# Fitting a nanobody to an acidic zinc finger surface

The target, a CHC2-type zinc finger domain-containing protein from Eubacteriales, posed a problem of mixed chemistry. Its site placed loops rich in carboxylates beside exposed backbone and nonpolar side chains. A binder had to cover this surface while compensating the polar groups for any water it displaced.

Target sequence: MEASKVIRKVHMDCPLCDKKHDVEERKRLASITIKGDKVDYEEHFFYCINADEEEREFETGAMANENLLNARNAYRVLHGLLTSEY

Starting nanobody: QVQLVESGGGLVQPGGSLRLSCAASGFTFSSFGMIWVRQAPGKGPEWIAYIHDSAILFRDDSTKGRFTISRDNAKNTLYLQMTSLKPEDTALYYCARAVGYNRPSGYRGPGTQVTVSS

Computed backbone of the complex, before any changes:
């Protein structure tokens, strides 16, 4: 699993620590198996430095949908299919 | 403190059905993705299905055709409806708070045993 990179900070109500603070938005290369094929895609997630060291990552529902779309588009590119960008 | 407790496992014949439940407490359930994971004897853990809001993903198509993941945020409960069960589905099933579609956190339940046998 590749190390993550900080993209920006977002001021939000953090569900991990239950405080409003600047939460890091990070990205990394992640993998999914779609129809038997391993596909690498860019995954975005939030990182809360205030949370327990063992679990500092979370994603919103909107972010989960965007990550899934990115994974499916990476699969389409691998197999020469049109991506869904619209 | 985060708590997850599974129920609904048991012994069932091949072709049978079970509905697993996962009761959550100690955190804002609706804010997190949730994941079902299973572990068969002598094998490593295997994620099955993930849900966050409308995002639903299964590890493979065979379980997608037989299993349904859902949640009720008002009851802080995650569900796994299993149908057409096969002996190879025998495993300890547990729920976990997800940090991503295939990445359960350390916050998991103790699991509920599902045994599919004649």
């Amino acid at each position: 699993m590749e190390a993550s990179k900080v993209i920006r900070k977002v001021h939000m109500d953090c569900p991990l620590c239950d405080k409003k603070h600047d939460v890091e938005e990070r990205k990394r290369l992640a993998s999914i198996t779609i129809k038997g094929d391993k596909v690498d895609y860019e995954e975005h997630f939030f990182y809360c430095i205030n949370a327990d060291e063992e679990e500092r990552e979370f994603e919103t529902g909107a972010m989960a949908n965007e990550n899934l779309l990115n994974a499916r588009n990476a699969y389409r590119v691998l197999h020469g299919l049109l991506t869904s960008e619209y | 403190q985060v708590q997850l407790v599974e129920s609904g496992g048991g012994l069932v014949q091949p072709g049978g059905s079970l509905r697993l439940s996962c009761a959550a407490s100690g955190f804002t359930f609706s804010s997190f993705g949730m994941i079902w994971v299973r572990q068969a004897p002598g094998k490593g853990p295997e994620w099955i299905a993930y849900i966050h809001d409308s995002a639903i993903l299964f590890r493979d198509d065979s379980t997608k055709g037989r299993f349904t993941i859902s949640r009720d945020n008002a009851k802080n409960t995650l569900y796994l409806q299993m149908t057409s069960l096969k002996p190879e589905d025998t495993a300890l099933y547990y729920c976990a708070r997800a940090v991503g579609y295939n990445r359960p956190s350390g916050y998991r339940g103790p699991g509920t045993q599902v045994t599919v046998s004649s």

All structures were computed, and the effect of each substitution was inferred from those predictions rather than measured. Residues were numbered sequentially along each chain, without an antibody numbering scheme. Every step altered the running best, initially the starting nanobody.

## The CDR loops and the target's acidic stretch

In step 1, H52L with Y107R was likely a large setback. Binder His52 had hydrogen-bonded to the backbone of target Glu59 and Gly61, and binder Tyr107 to target Asp52. The variant could not be placed reliably. Leucine's inability to form side-chain hydrogen bonds was a plausible cause, but the two substitutions could not be separated.

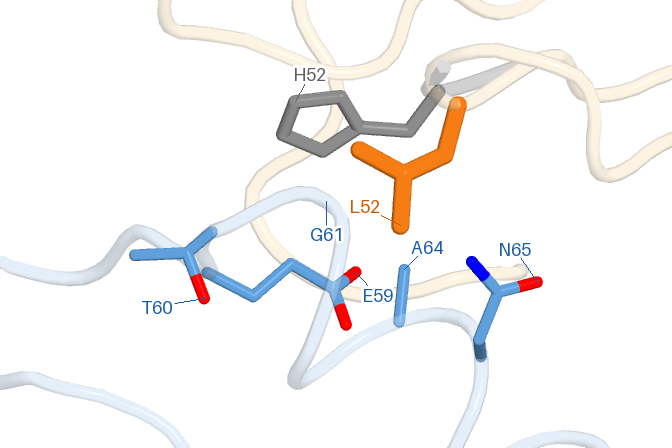
H52L, laid onto the earlier design's pose near target Glu59, Thr60 and Gly61, with the old side chain gray, the new one orange and target residues blue. Throughout, dashed lines are the polar contacts of just the one model drawn; the description keeps to bonds found in a majority of the models.

In step 2, the predicted affinity conferred by S31R with Y107K exceeded that of the running best. In CDR1, Arg31 kept serine's contact with target Pro15 and added a hydrogen bond to the backbone of target Asp13. In CDR3, Lys107 replaced tyrosine's hydrogen bond to target Asp52 with a salt bridge. Either the longer reach or the complementary charge could have helped, and both substitutions were carried forward.

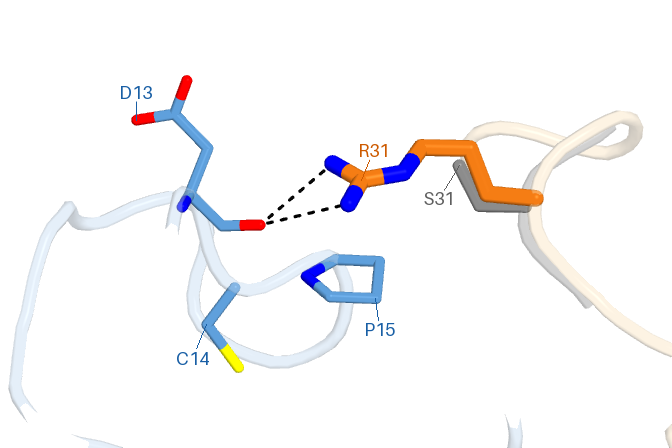
S31R beside target Asp13, Cys14 and Pro15.

In step 3, the R97N variant's affinity declined sharply in silico relative to the running best. Binder Arg97 had formed a salt bridge with target Glu55, whereas the shorter, neutral asparagine left no credible bound arrangement. The bridge need not have been the whole explanation, since an arginine at the base of CDR3 might also have supported the loop's shape.

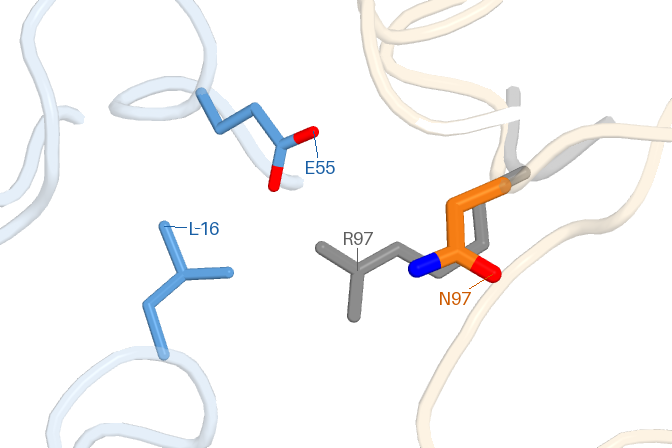
R97N with target Leu16 and Glu55.

When G100K and Y101R were introduced in step 4, the modelled complex was much weaker. In CDR3, Gly100 had only grazed the target, while Tyr101 had rested against target Ile32 and Tyr41. The new lysine and arginine formed salt bridges with target Glu57 and Glu43, respectively, but the lysine also approached the positive target Arg28, and the binder shifted. The new charge pairs apparently could not repay the disturbed fit.

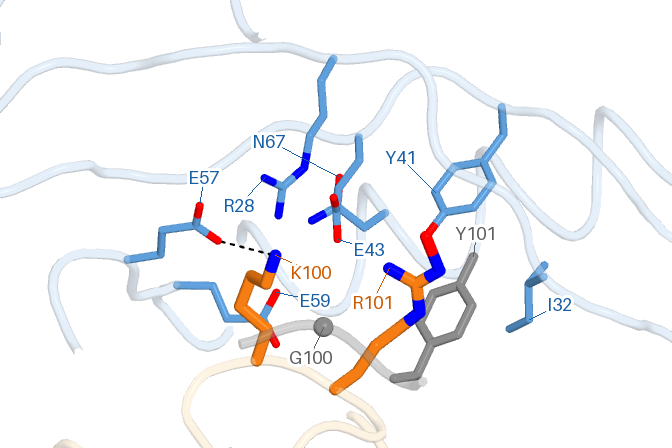
G100K and Y101R among target Arg28, Ile32, Tyr41, Glu43, Glu57 and Glu59.

For V99P in step 5, the model indicated essentially unaltered binding. Proline lay against target Glu57 as valine had, suggesting that one small nonpolar residue could stand in for another at this point in CDR3. The running best kept valine.

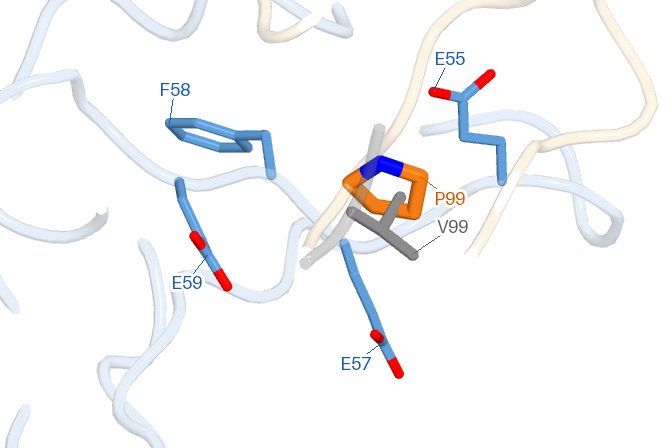
V99P near target Glu55, Glu57, Phe58 and Glu59.

In step 6, S105T was likely a wash. Threonine preserved the hydroxyl group at this CDR3 position, along with the hydrogen bond and packing against target Glu55. Its extra methyl group brought no evident benefit, and it was not adopted.

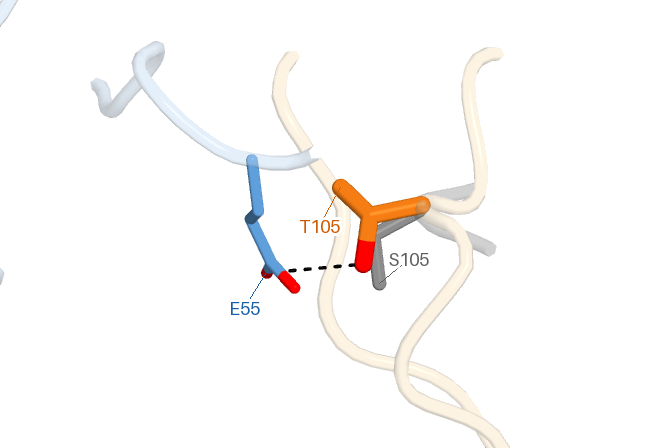
S105T beside target Glu55.

In step 7, the computed affinity conferred by V99K exceeded that of the running best. Lysine retained valine's contact with target Glu57 and reached the backbone of target Glu54 with a hydrogen bond. A long, positive side chain probably suited this acidic loop better than valine or proline. Lys99 was carried forward, even though binder Arg97 lost its salt bridge to target Glu55.

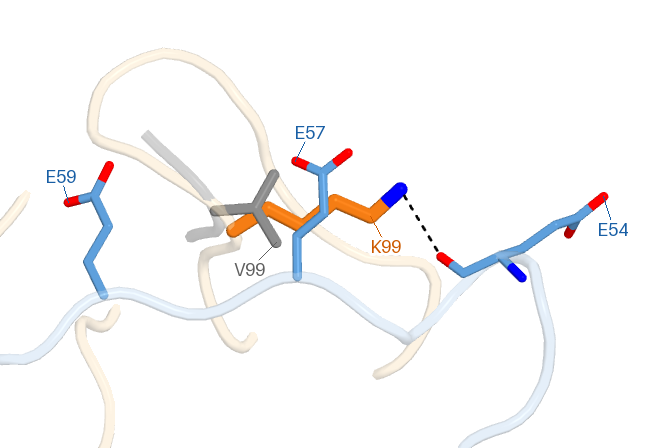
V99K near target Glu54, Glu57 and Glu59.

## The edge of CDR2 and the middle of CDR3

In step 8, the F58Y variant's affinity was on par with the running best in silico. Neither ring made a lasting contact with the target from this CDR2 position, so the added hydroxyl presumably had nothing to engage. The binder kept phenylalanine.

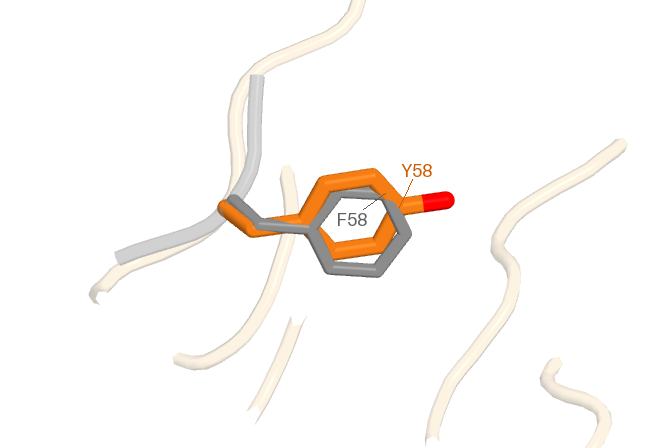
F58Y in the binder, with no target residue close enough to be drawn.

When R103Y was introduced in step 9, the predicted complex was weaker. Binder Arg103 had touched target Met1 and formed a salt bridge with target Glu57, despite lying near the like charge of target Arg28. Tyrosine only skimmed target Arg28, Ala30 and Glu43. Arginine's attraction to nearby carboxylates thus seemed to outweigh the local repulsion.

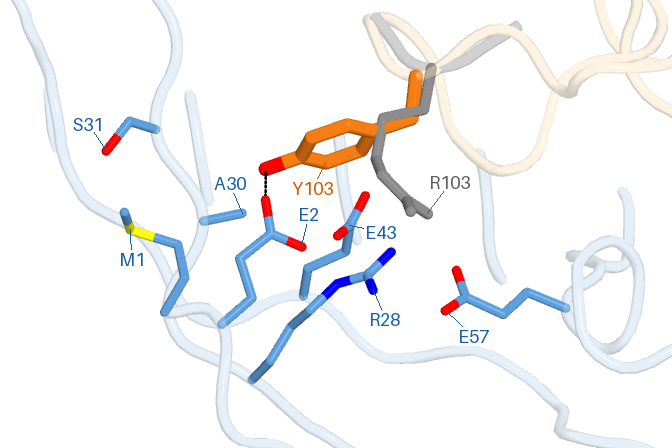
R103Y near target Met1, Arg28, Ala30, Glu43 and Glu57.

For R97H with Y101P in step 10, the model indicated severely impaired binding. Binder position 97 made only marginal contact before and after. Proline at 101 gave up tyrosine's packing on target Ile32 and Tyr41 and its hydrogen bond to the latter. Loss of the ring, a constrained backbone or altered support at the base of CDR3 could each have contributed.

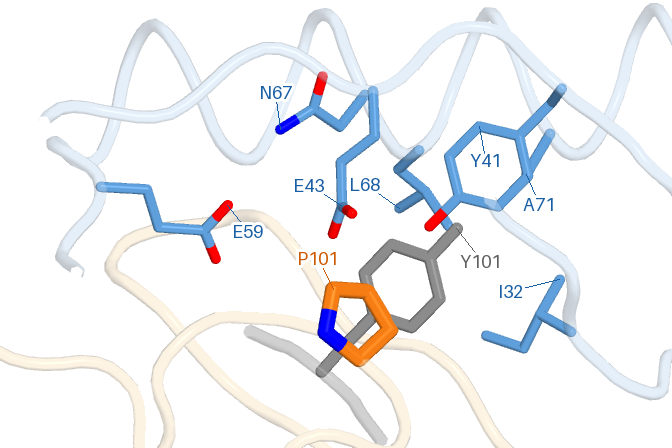
Y101P near target Ile32, Tyr41, Glu43 and Glu59.

In step 11, F32W with Y101V was likely a setback. In CDR1, tryptophan covered target Pro15, Leu16 and Phe58, just as phenylalanine had. Binder Val101, however, touched target Leu68 in place of Ile32 and Tyr41. The contacts pointed toward the loss of tyrosine's broad ring and hydroxyl, although a cost from the bulkier tryptophan could not be excluded.

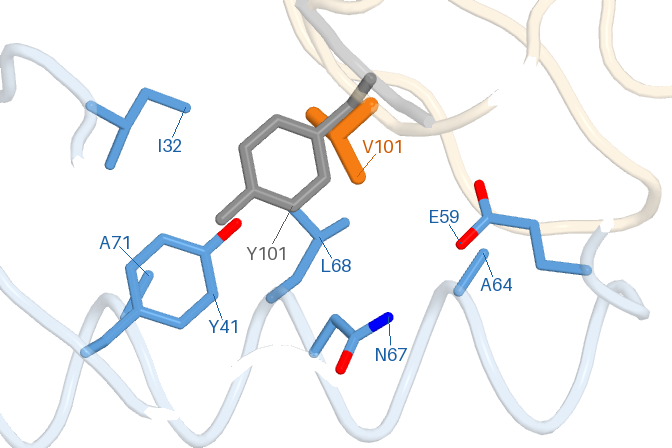
Y101V near target Ile32, Tyr41 and Leu68.

## The target helix and its neighbouring loops

In step 12, the expected affinity conferred by A55V with G106R exceeded that of the running best. In CDR2, Val55 offered more nonpolar surface to the helix residues that alanine had touched, target Ala64 and Asn65. In CDR3, Arg106 kept glycine's backbone hydrogen bond to target Glu55 and added a salt bridge with target Glu54. Elsewhere, binder Tyr101 gained hydrogen bonds to the helix backbone, while binder Tyr50 and Ser54 lost theirs to the target. Both substitutions were carried forward, with neither individually credited.

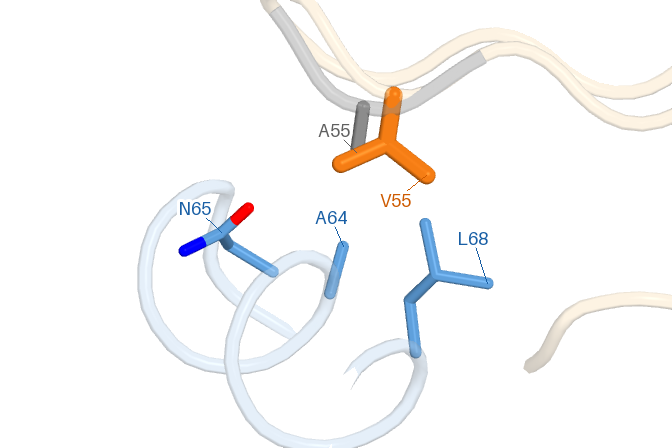
A55V beside target Ala64, Asn65 and Leu68.

In step 13, the affinity of the variant carrying H52T and G100K declined steeply in silico. Threonine hydrogen-bonded to target Asn65, giving up histidine's bonds to the backbone of target Glu59 and Gly61. Binder Lys100 formed salt bridges with target Glu43 and Glu59, but the nanobody sat differently on the target. As in step 4, replacing glycine may have removed room or flexibility that CDR3 needed, though the histidine's loss could also have been responsible.

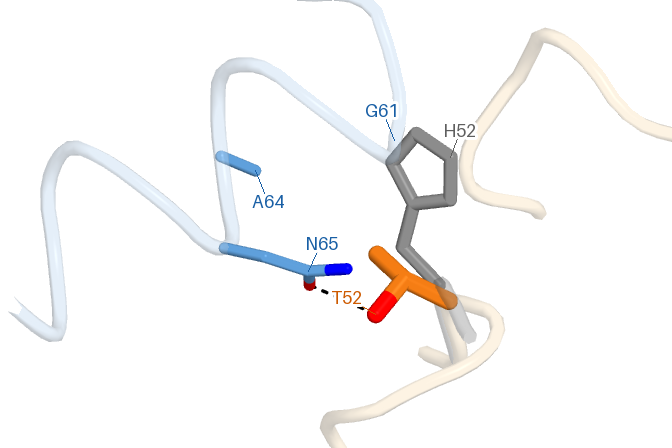
H52T near target Gly61, Ala64 and Asn65, with the old binder laid onto the new pose.

When F32L and V55T were introduced in step 14, the modelled complex was weaker. Binder Leu32 still met target Pro15 and Phe58 but no longer reached Leu16. Binder Thr55 traded valine's packing on the helix for a hydrogen bond to target Asn65. Both changes reduced nonpolar contact, which plausibly explained the decline.

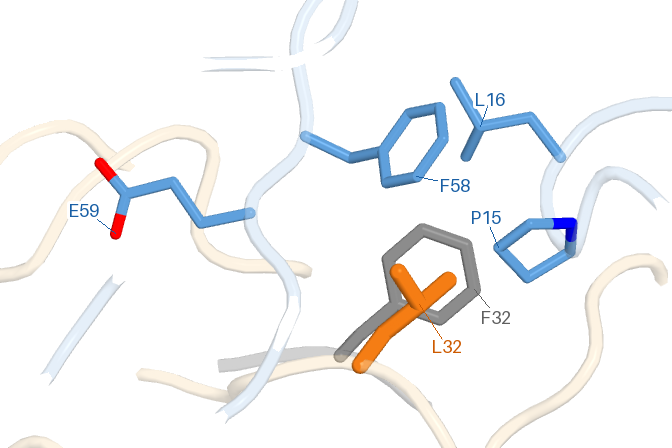
F32L, from the variant also carrying V55T, near target Pro15, Leu16 and Phe58.

For F32L with K107R in step 15, the model indicated impaired binding. Arginine preserved lysine's salt bridge with target Asp52 and its contact with Glu55. Leucine again missed target Leu16, and, as in step 14, binder Tyr101 lost contacts with target Tyr41, Ala64 and Asn67. This repetition cast suspicion on F32L, although it had not been tested alone.

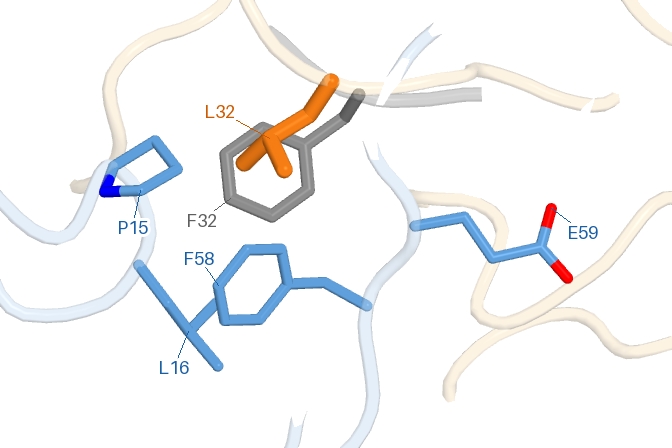
F32L, from the variant also carrying K107R, near target Pro15, Leu16 and Phe58.

## Exposed backbone in and around the helix

In step 16, H52Y was likely a wash. Tyrosine reproduced histidine's hydrogen bonds to the backbone of target Glu59 and Gly61 and still lay against target Thr60, Gly61 and Ala64. Another flat, hydrogen-bonding side chain could apparently do the same job. The running best kept histidine.

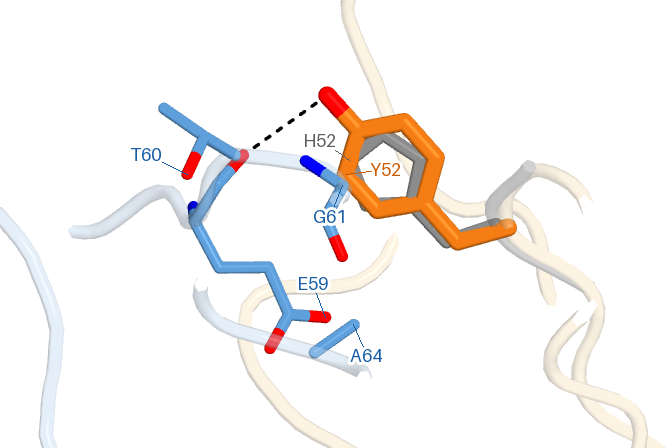
H52Y beside target Glu59, Thr60, Gly61 and Ala64.

In step 17, the affinity of the variant carrying R97F and Y101H declined in silico. Binder Phe97 found target Pro15, where arginine had merely brushed Leu16. Binder His101 retained only packing on target Leu68, losing tyrosine's contacts with Ile32, Tyr41 and Asn67 and its bonds to the helix backbone. The binder shifted and CDR1 changed partners, so the cost may have extended beyond either substituted position.

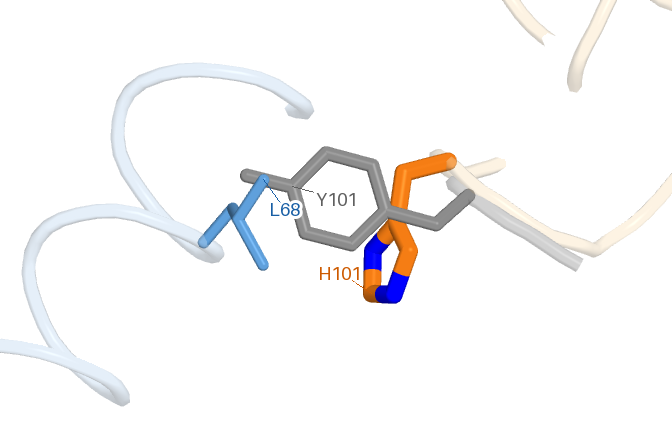
Y101H near target Leu68, with the old binder laid onto the new pose.

When H52R and L57V were introduced in step 18, the predicted complex was about as tight as the running best. Binder Arg52 kept histidine's packing and its hydrogen bond to the backbone of target Glu59, though not the bond to Gly61. Its flat guanidinium group plausibly stood in for the ring. Binder position 57 stayed at the fringe, near target Leu68, with either side chain. Neither substitution was kept.

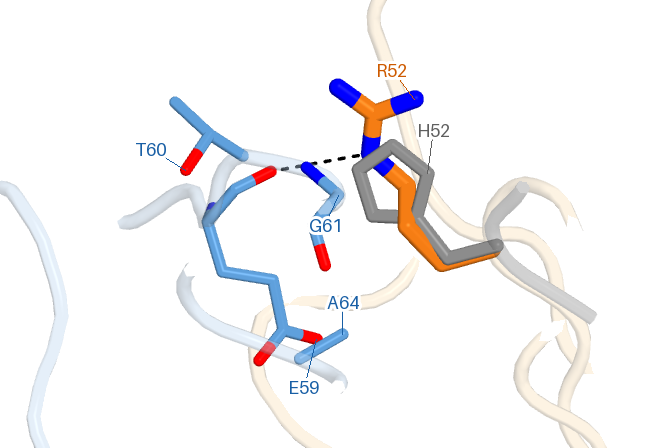
H52R beside target Glu59, Thr60, Gly61 and Ala64.

## The whole interface

The overall best design came from step 12 and carried S31R, A55V, V99K, G106R and Y107K. It was predicted to bind far better than the starting nanobody, with a confidently modelled interface.

Final sequence: QVQLVESGGGLVQPGGSLRLSCAASGFTFSRFGMIWVRQAPGKGPEWIAYIHDSVILFRDDSTKGRFTISRDNAKNTLYLQMTSLKPEDTALYYCARAKGYNRPSRKRGPGTQVTVSS

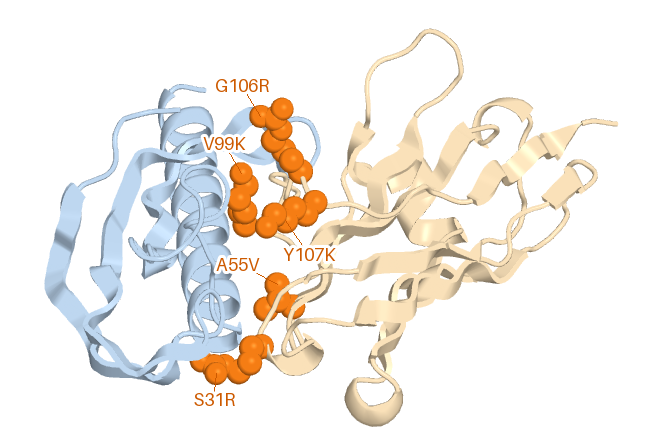
The whole final complex, with the target pale blue, the binder pale orange and the side chains that differ from the start as orange spheres.

The predictions favored long, positive side chains in CDR3 facing the target's acidic residues. Binder Lys99 lay along target Glu54 and Glu57, while binder Arg103 paired with target Glu43, Glu57 and Glu59. Binder Arg106 and Lys107 met target Glu54 and Asp52, respectively, and a small hydroxyl-bearing residue at binder position 105 served target Glu55.

They also favored keeping the binder's aromatic contacts, with Phe32 over target Pro15, Leu16 and Phe58, and Tyr101 spanning the target's strands and helix. Binder position 52 suited a flat hydrogen-bond donor able to reach the backbone of target Glu59, whether histidine, tyrosine or arginine. Binder Arg31 near target Asp13 and binder Val55 against the helix each belonged to a favorable pair.

The changes to avoid, by these predictions, were replacing binder Arg97 or Arg103 and, on the less certain evidence of paired substitutions, replacing Tyr101, shrinking Phe32, putting leucine or threonine at 52, or putting lysine in place of Gly100. Added positive charge was favored where the existing packing and binding orientation survived.